# Side chain by side chain: a nanobody against GTP cyclohydrolase 1

The target is GTP cyclohydrolase 1 from *Helicobacter pylori*.

Target sequence: MENFFNQFFENIGEDKNREGLKETPKRVQELWKFLYKGYKEDPRVALKSAYFQGVCDEMIVAQNIEFYSTCEHHLLPFLGNISLGYIPKEKIVGISAIAKLIEIYSKRLQIQERLTTQITETFDEIIEPRGVIVVCEAKHLCMSMQGVQKQNAIIKTSVLRGLFKKDPKTRAEFMQLLKS

Starting nanobody, numbered sequentially along the chain: EVQLVESGGGVVQPGGSLRLSCAASGFTSTLYIDYWYRQAAGIERELIASINSGGSKYYVDSVKGRFTISRDNSENTMYLQMNSLRAEDTGLYYCARGVVRERGNIKILHLSLLYWGQGTLVTVSS

Predicted structure:
């Protein structure tokens, strides 16, 4: 890894021996371990260990869970909020398990649509709800940093399964809960 | 004691307008969703519109563009402005409220536990 950083500094026109850059390779490598730790974790196992049995006629919404991820196209960040709504059948999860699911998938190289889809499909598979919806709202630094400079742009993605896909009333109630 | 009271129903010709009101009292929760439902004879109650405590609105397709739901917080009253009324709009109109429970980032609504008013009759006939 040290040779990789030396080549990078030379390619961009920097002095690789500059005092401010001496610890940069080590710091970046430690940072990468944190930013991409989701590759080392299984989201299915995390959910299986964290749900409990429960029967209710309720819509449950976990709202505005912050996330930070890396766009695979340019290795630049995208960040924002994810909200997940579901109607349980037999399994109920707490907010910490939902946040962990989001963290595992977001701490990978991603595109926003795939991130939204993976969270939704894994939740649907393991929790087996009557329905689930996931909405992701994010800003992409590549839009700010690559000369487009659309720093206020918000990209929204959503994925729906079960009752949320089939029933417009169910979707409307989710949106009403989010905005209440 | 919580209460919802509808008013404003009546008889109107096709193409006409009516404004329904729903006065709420006794509620302490600041998070809720208010609904208008209607029930034609021999049919189950159907949702037609909703408005949450933050002002977000929803309409079913059959009334979209003709009905407007609104809320006056100073009077704790919800309204339904019904324009371009049709014979199929005839029925008993109910307001309802679902109280939203919130804990941290979690919001919960009981899908089958709403508070209901008594209803107000709307008849559209020539």
């Amino acid at each position: 890894m040290e040779n990789f950083f030396n080549q990078f500094f030379e390619n961009i026109g920097e002095d690789k021996n500059r005092e401010g850059l001496k610890e940069t390779p080590k710091r970046v490598q430690e940072l990468w371990k944190f930013l991409y730790k989701g590759y080392k974790e299984d989201p299915r196992v995390a959910l299986k260990s964290a749900y409990f049995q429960g029967v209710c006629d309720e819509m449950i919404v976990a709202q505005n869970i912050e996330f930070y991820s890396t766009c695979e196209h340019h290795l630049l960040p995208f960040l924002g909020n994810i909200s997940l709504g579901y109607i349980p059948k037999e399994k109920i999860v707490g907010i910490s398990a939902i946040a962990k699911l989001i963290e595992i998938y977001s701490k990978r190289l991603q595109i926003q649509e795939r991130l939204t889809t993976q969270i939704t499909e894994t939740f649907d598979e393991i929790i087996e709800p009557r329905g689930v919806i996931v909405v992701c709202e994010a800003k992409h630094l590549c839009m700010s940093m690559q000369g487009v400079q659309k720093q206020n742009a918000i990209i929204k993605t959503s994925v729906l399964r079960g009752l949320f896909k089939k029933d417009p009333k169910t979707r409307a109630e989710f949106m009403q809960l989010l905005k209440s | 004691e919580v209460q919802l009271v509808e008013s404003g129903g009546g008889v109107v010709q096709p193409g006409g307008s009516l404004r329904l009101s729903c006065a709420a009292s006794g509620f302490t929760s600041t998070l809720y969703i208010d609904y208008w439902y209607r029930q034609a004879a021999g049919i189950e109650r159907e949702l037609i519109a909703s408005i949450n405590s933050g002002g977000s609105k929803y309409y079913v397709d059959s009334v979209k563009g003709r009905f407007t739901i609104s809320r006056d917080n100073s009077e704790n009253t919800m309204y339904l402005q019904m324009n371009s009324l049709r014979a199929e709009d005839t029925g008993l109109y109910y307001c309802a409220r679902g109280v939203v429970r919130e804990r941290g980032n979690i919001k919960i609504l009981h899908l089958s536990l709403l508070y209901w008013g008594q209803g107000t009759l709307v008849t559209v006939s020539s």

All structures and binding effects here come from computational predictions of the complex, not from measurements.

## 1. L31I

The first mutant carries L31I in the binder's CDR1, and predicted affinity is essentially unchanged. Leucine rests against target S180, the last residue of that chain, while isoleucine only grazes it. Loosening this contact has no clear cost, which suggests that it contributes little. The starting design remains the parent.

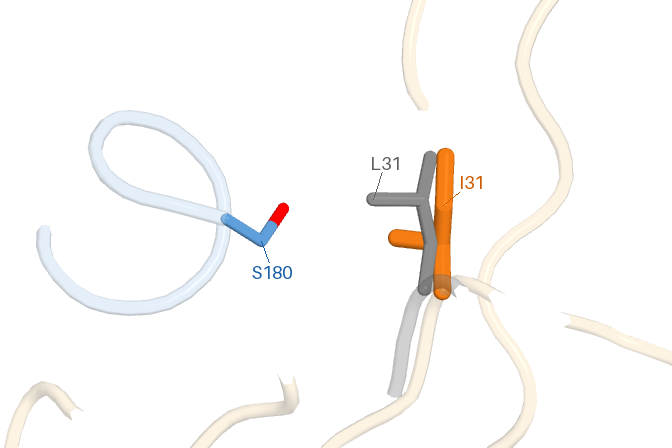
L31I beside target S180, with the old side chain in gray, the new one in orange and the target in blue. Throughout, dashed lines are the polar contacts of just the one model drawn; the text goes by what most predictions agree on, which may be fewer bonds.

## 2. N105D

N105D, in CDR3, is predicted to weaken binding. Both residues form a backbone-to-backbone hydrogen bond with target Q63, but asparagine also bonds to the Q63 backbone through its side chain. Aspartate has nearly the same shape without the amide's hydrogen bond donor, so the missing bond is a plausible cause. The parent keeps N105.

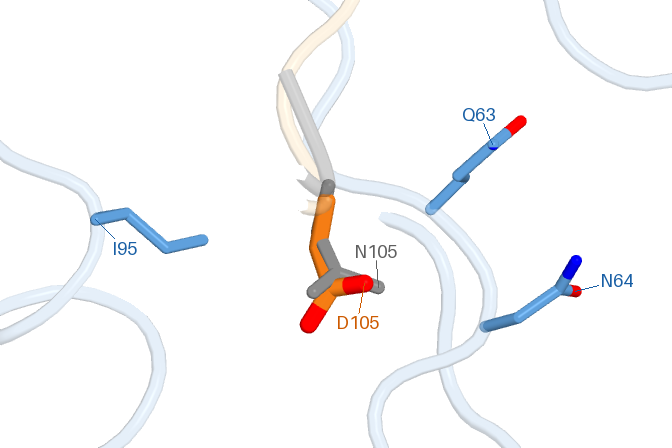
N105D with target Q63, N64 and I95.

## 3. N52H and I106V

Combining N52H in CDR2 with I106V in CDR3 gives a better predicted binder. Histidine still lies against target Q176 and S180 but gives up asparagine's hydrogen bonds to Q176. The smaller valine keeps contact with target I95 and no longer reaches A62.

Elsewhere, binder I33, Y58 and K107 gain contacts with target E173, P168 and L177, respectively, while binder S50, S56 and L109 lose some of theirs. This reshuffling offers no clear explanation, and neither substitution can be credited alone. The double mutant becomes the parent.

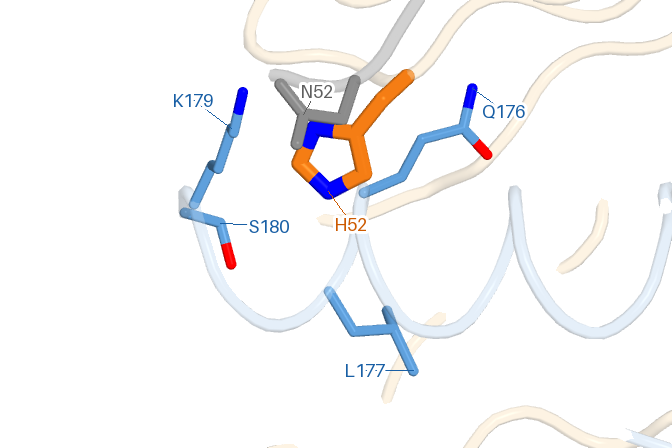
N52H among target Q176, L177, K179 and S180.

## 4. L111G

With L111G in CDR3, predicted affinity decreases. The leucine side chain nestles against target D57, E58 and I87. Glycine preserves the backbone hydrogen bond to D57 but has nothing to fill that space. Lost packing, perhaps along with a more flexible loop, is the likely cost, and a new hydrogen bond from binder S112 to target D57 does not make up for it. L111 stays.

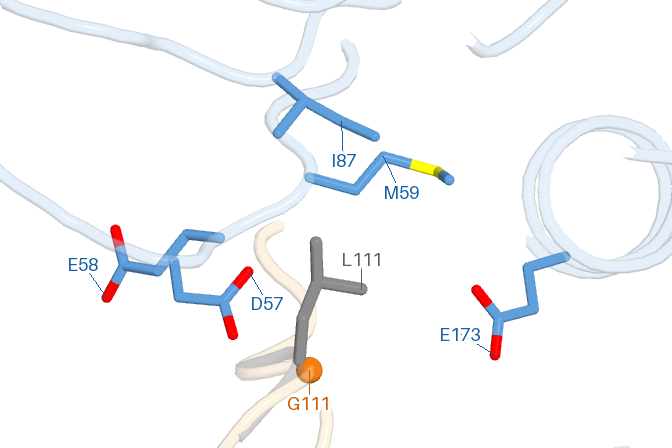
L111G with target D57, E58, M59, I87 and E173.

## 5. G98K

G98K, near the start of CDR3, is predicted to strengthen binding. Glycine has no lasting contact with the target, whereas lysine reaches E173 on a target helix and forms a salt bridge. The new positive charge also sits close to target K169, and binder Y58 loses contact with target P168, but the ion pair appears to outweigh these drawbacks. This mutant is the new parent.

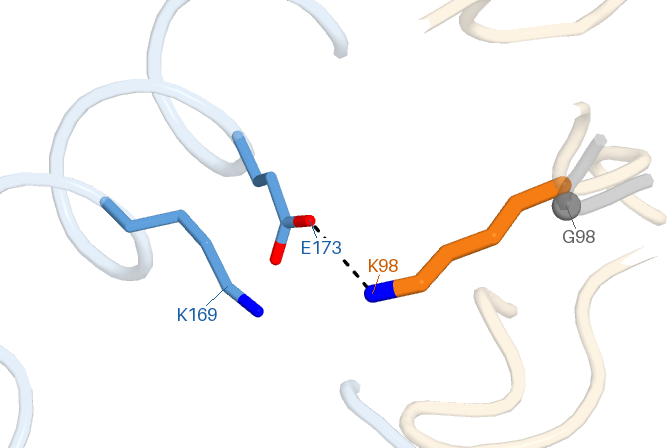
G98K beside target K169 and E173.

## 6. V106I

V106I restores the original CDR3 residue, and the calculation shows no real preference. Isoleucine touches target A62 as well as I95, where valine touches only I95. The extra carbon brings more contact without a predicted benefit, so valine seems to cover enough of this nonpolar patch. The parent retains V106.

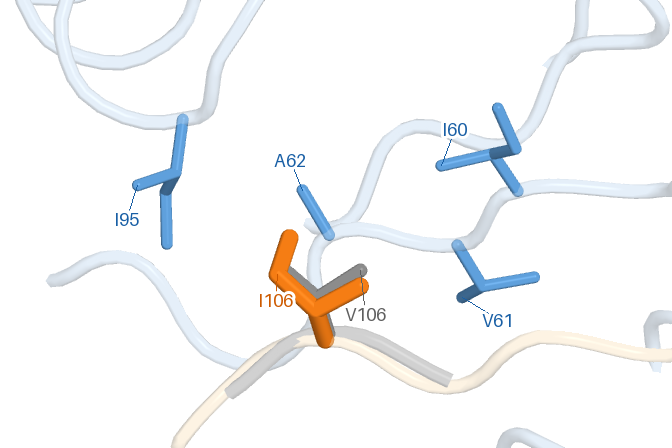
V106I with target I60, V61, A62 and I95.

## 7. L111I

The CDR3 substitution L111I leaves predicted affinity about where it was. Isoleucine keeps the backbone bond to target D57 and the contacts with D57, E58 and I87, and it also reaches M59. Binder H110 gains a hydrogen bond to the target's D57 backbone. Set beside the glycine result, this suggests that the site needs aliphatic bulk but tolerates different branching. The parent is unchanged.

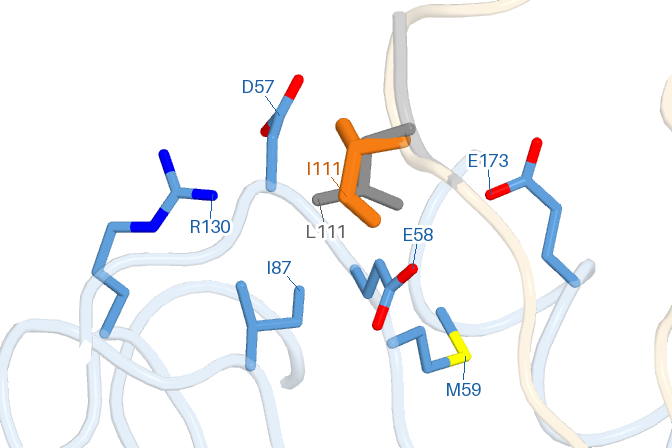
L111I surrounded by target D57, E58, M59, I87, R130 and E173.

## 8. K98Y and V100I

Together, K98Y and V100I in CDR3 are strongly disfavored by the calculation. In the parent, K98 pairs with target E173 and V100 leans on target L177. The mutant cannot be placed reliably on the target, so its contacts are unknown. Tyrosine lacks the charge for a salt bridge and isoleucine needs more room than valine, but either or both could be responsible. Neither is kept.

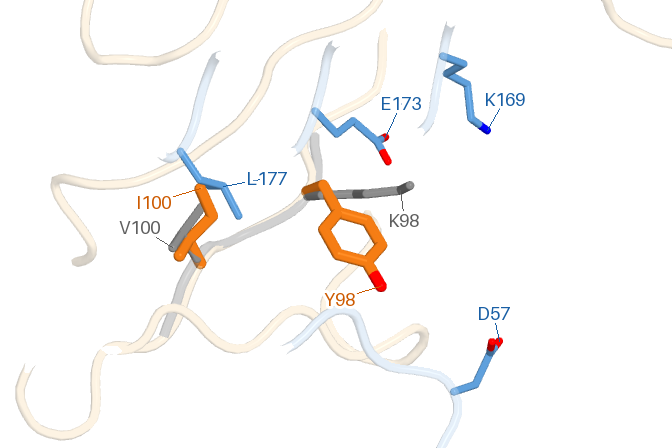
K98Y and V100I, with the mutant overlaid on the parent's pose, near target D57, K169, E173 and L177.

## 9. K107L

K107L, in CDR3, makes little difference to predicted binding. Lysine's side chain hydrogen bonds to target Q63 and the L177 backbone. Leucine cannot do that, but it preserves the packing against both residues and the backbone bond to target V61. Binder S50 and S56 also gain contacts with target Q176. Lysine's hydrocarbon stem may therefore matter more here than its charged tip. The parent keeps K107.

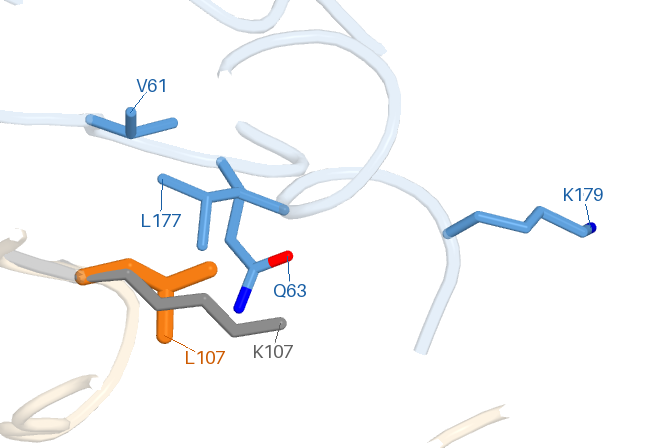
K107L with target V61, Q63, L177 and K179.

## 10. Y35H and E102D

Y35H in CDR1, paired with E102D in CDR3, is predicted to diminish binding sharply. Tyrosine hydrogen bonds to target E173, which the shorter histidine hardly reaches. Binder position 102 has no persistent target contact in either the parent or the mutant. The lost bond to E173 is the more visible suspect, although the paired substitutions prevent a firm assignment. Both are dropped.

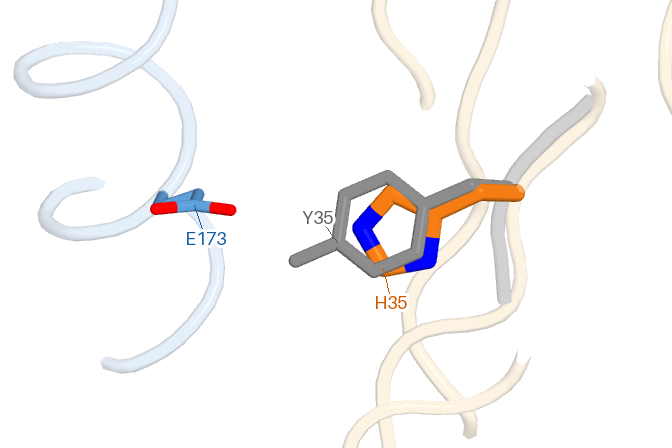
Y35H beside target E173.

## 11. V106L

The CDR3 mutant V106L is about as good a predicted binder as its parent. Leucine spreads beyond target I95 onto I60 and A62, and binder Y37 gains a hydrogen bond to target K169. Meanwhile, binder N105 loses its backbone pairing with target Q63, so gains and losses may cancel. Valine, isoleucine and leucine all look acceptable here, and V106 stays.

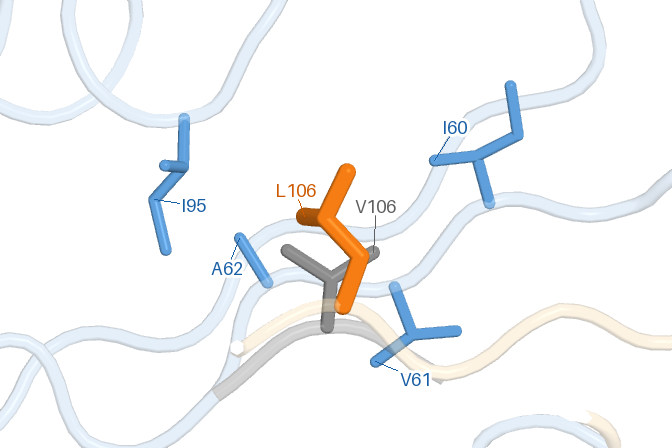
V106L with target I60, V61, A62 and I95.

## 12. S50Y

Predicted affinity decreases steeply with S50Y in CDR2. The small serine hydrogen bonds to target Q176, while tyrosine loses that bond and only brushes target A172. Other links to Q176 also go, namely the packing of binder I33 and a backbone hydrogen bond from binder S56. The ring is probably too large for this spot and disturbs the residues gathered around Q176. The parent retains serine.

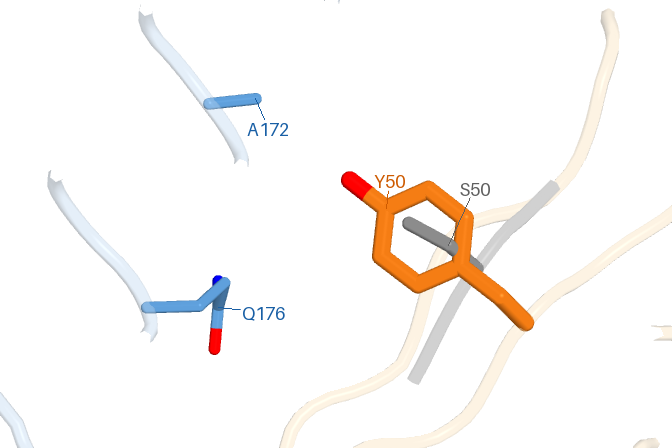
S50Y next to target A172 and Q176.

## 13. H52N

H52N returns this CDR2 position to asparagine and is predicted to boost binding. Histidine simply rests against target Q176, whereas asparagine also hydrogen bonds to its backbone, a likely source of the gain. Binder S56, Y58 and L109 pick up contacts with target K179, K169 and L177, respectively. This mutant becomes the parent.

Histidine originally arrived as part of a favored pair, yet with V106 and K98 in place, the calculation prefers asparagine. A substitution inherited from a double mutant is worth retesting alone.

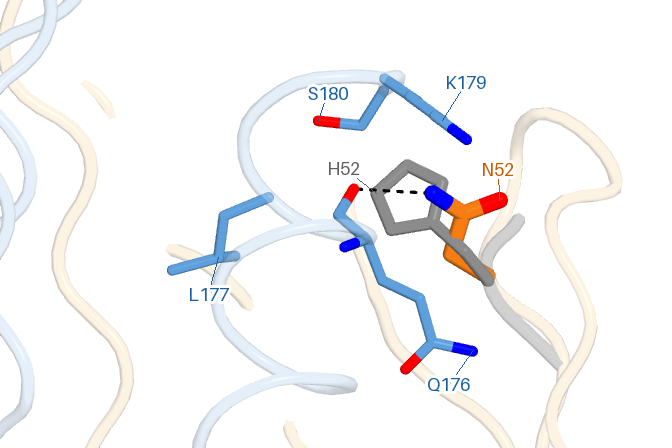
H52N among target Q176, L177, K179 and S180.

## 14. L111F and S112F

Placing L111F and S112F side by side in CDR3 yields a much poorer predicted binder. F111 keeps the backbone bond to target D57 and the contacts with D57 and I87, but trades target E58 for L163. F112 lies against D57 without serine's hydrogen bond, and binder H110 loses contact with target E58. Adjacent aromatic rings may fit this acidic stretch poorly, though their effects cannot be separated. The parent stands.

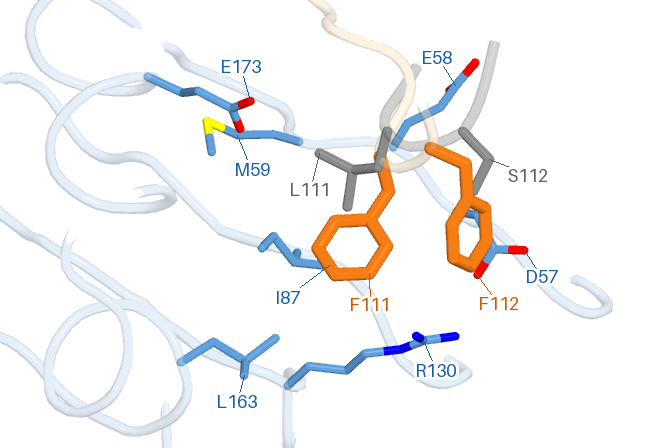
L111F and S112F with target D57, E58, M59, I87, R130, L163 and E173.

## 15. S56N and L111K

S56N in CDR2 and L111K in CDR3 are together predicted to weaken binding greatly. N56 preserves serine's contacts with target Q176 and K179. K111 forms a salt bridge with target D57, but loses leucine's backbone bond to that residue and its packing against E58 and I87.

The salt bridge from binder R101 to target E58 and the hydrogen bond from binder S112 to target D57 also disappear, while binder N105 and H110 find new bonds. The pattern points to a disturbed CDR3, although S56N is not ruled out. Neither substitution is carried forward.

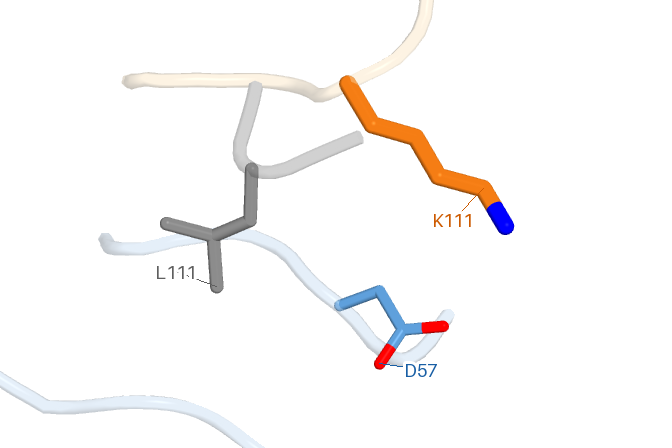
L111K near target D57, with the parent overlaid on the mutant's pose.

## 16. R101K

R101K, in CDR3, is neither favored nor disfavored by the calculation. Arginine forms a salt bridge with target E58, while lysine makes only glancing contact. Binder N105 gains a hydrogen bond to the backbone of target N64. Either this salt bridge contributes little or the new bond offsets its loss. R101 remains in the parent.

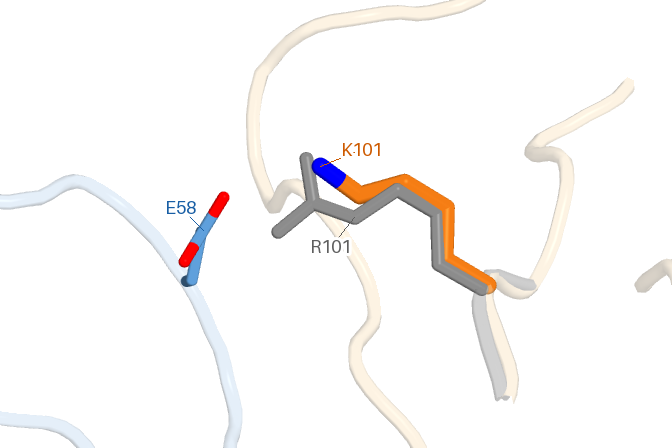
R101K beside target E58.

## 17. S53T and L109H

With S53T in CDR2 and L109H in CDR3, predicted affinity decreases markedly. Threonine loses serine's faint contact with target S180. H109 keeps the backbone bond to target M59 and the contacts with E173 and L177, and even adds packing against M59 and a hydrogen bond to E173. Binder I33, however, loses contact with target E173.

The contacts do not explain so large a drop. Burying a polar ring in place of leucine could be costly, but that idea is not tested alone. Both substitutions are discarded.

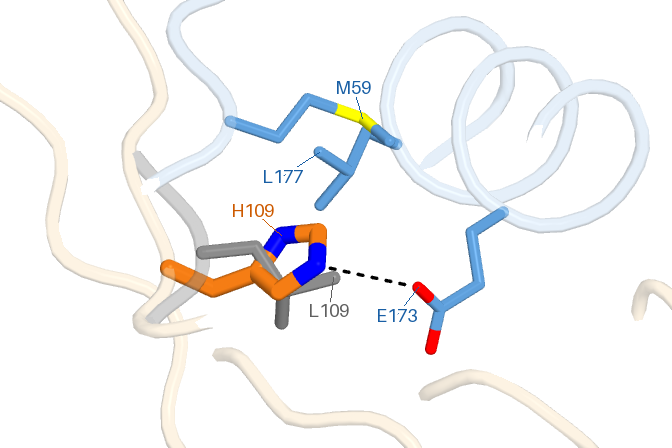
L109H with target M59, E173 and L177.

## 18. S112D

S112D, in CDR3, has no appreciable effect on predicted affinity. Serine's hydrogen bond to target D57 gives way to a negative charge close to that same acidic residue. This would ordinarily look unfavorable, so the contacts do not account for the tolerance. The parent keeps S112.

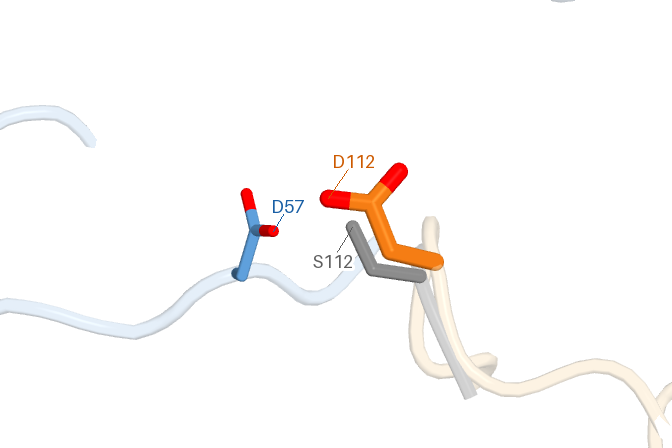
S112D beside target D57.

## The final design

The best design is the parent established by mutant 13. It differs from the starting nanobody only by G98K and I106V, and it is a far better predicted binder, with a confidently modelled interface. G98K has the clearer support, since it is favored on its own and reversing I106V changes little.

Final sequence: EVQLVESGGGVVQPGGSLRLSCAASGFTSTLYIDYWYRQAAGIERELIASINSGGSKYYVDSVKGRFTISRDNSENTMYLQMNSLRAEDTGLYYCARKVVRERGNVKILHLSLLYWGQGTLVTVSS

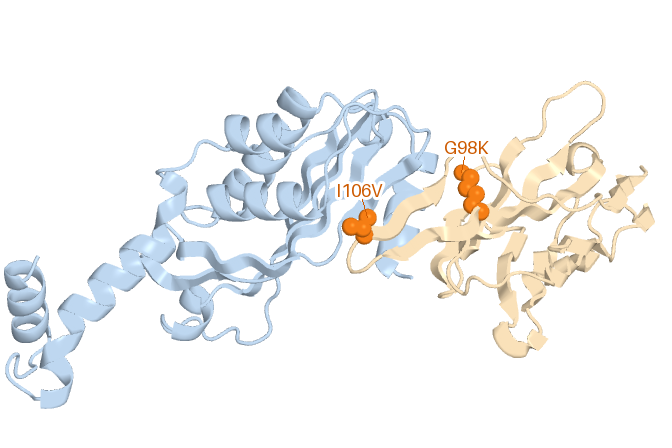
The final complex, with the target in pale blue, the binder in pale orange and the side chains from G98K and I106V as orange spheres.

## What this target wants from a binder

The predictions favor a binder that engages both the target's D57 to Q63 stretch and the helix bearing E173, Q176 and L177. Along the former, binder residues 105, 107, 109 and 111 pair backbone to backbone with target Q63, V61, M59 and D57. The calculation prefers asparagine over aspartate at 105, and leucine or isoleucine at 111. It accepts valine, isoleucine or leucine at 106, and lysine or leucine at 107.

On the helix, the favored partners for target E173 are a lysine at binder position 98 and, less certainly, a tyrosine at 35. Target Q176 is best served by compact hydrogen bonding side chains, serine at binder position 50 and asparagine at 52. Binder V100 and L109 give target L177 nonpolar neighbors, though neither is varied alone.

The predictions argue against a bulky ring at binder position 50 and against removing the side chain at 111. Double mutants add more tentative warnings about lysine at 111, aromatic rings at both 111 and 112, histidine at 35 or 109, and tyrosine at 98. Extra contacts do not reliably raise predicted affinity, and the single substitutions that do raise it each supply a well-placed polar partner to target E173 or Q176.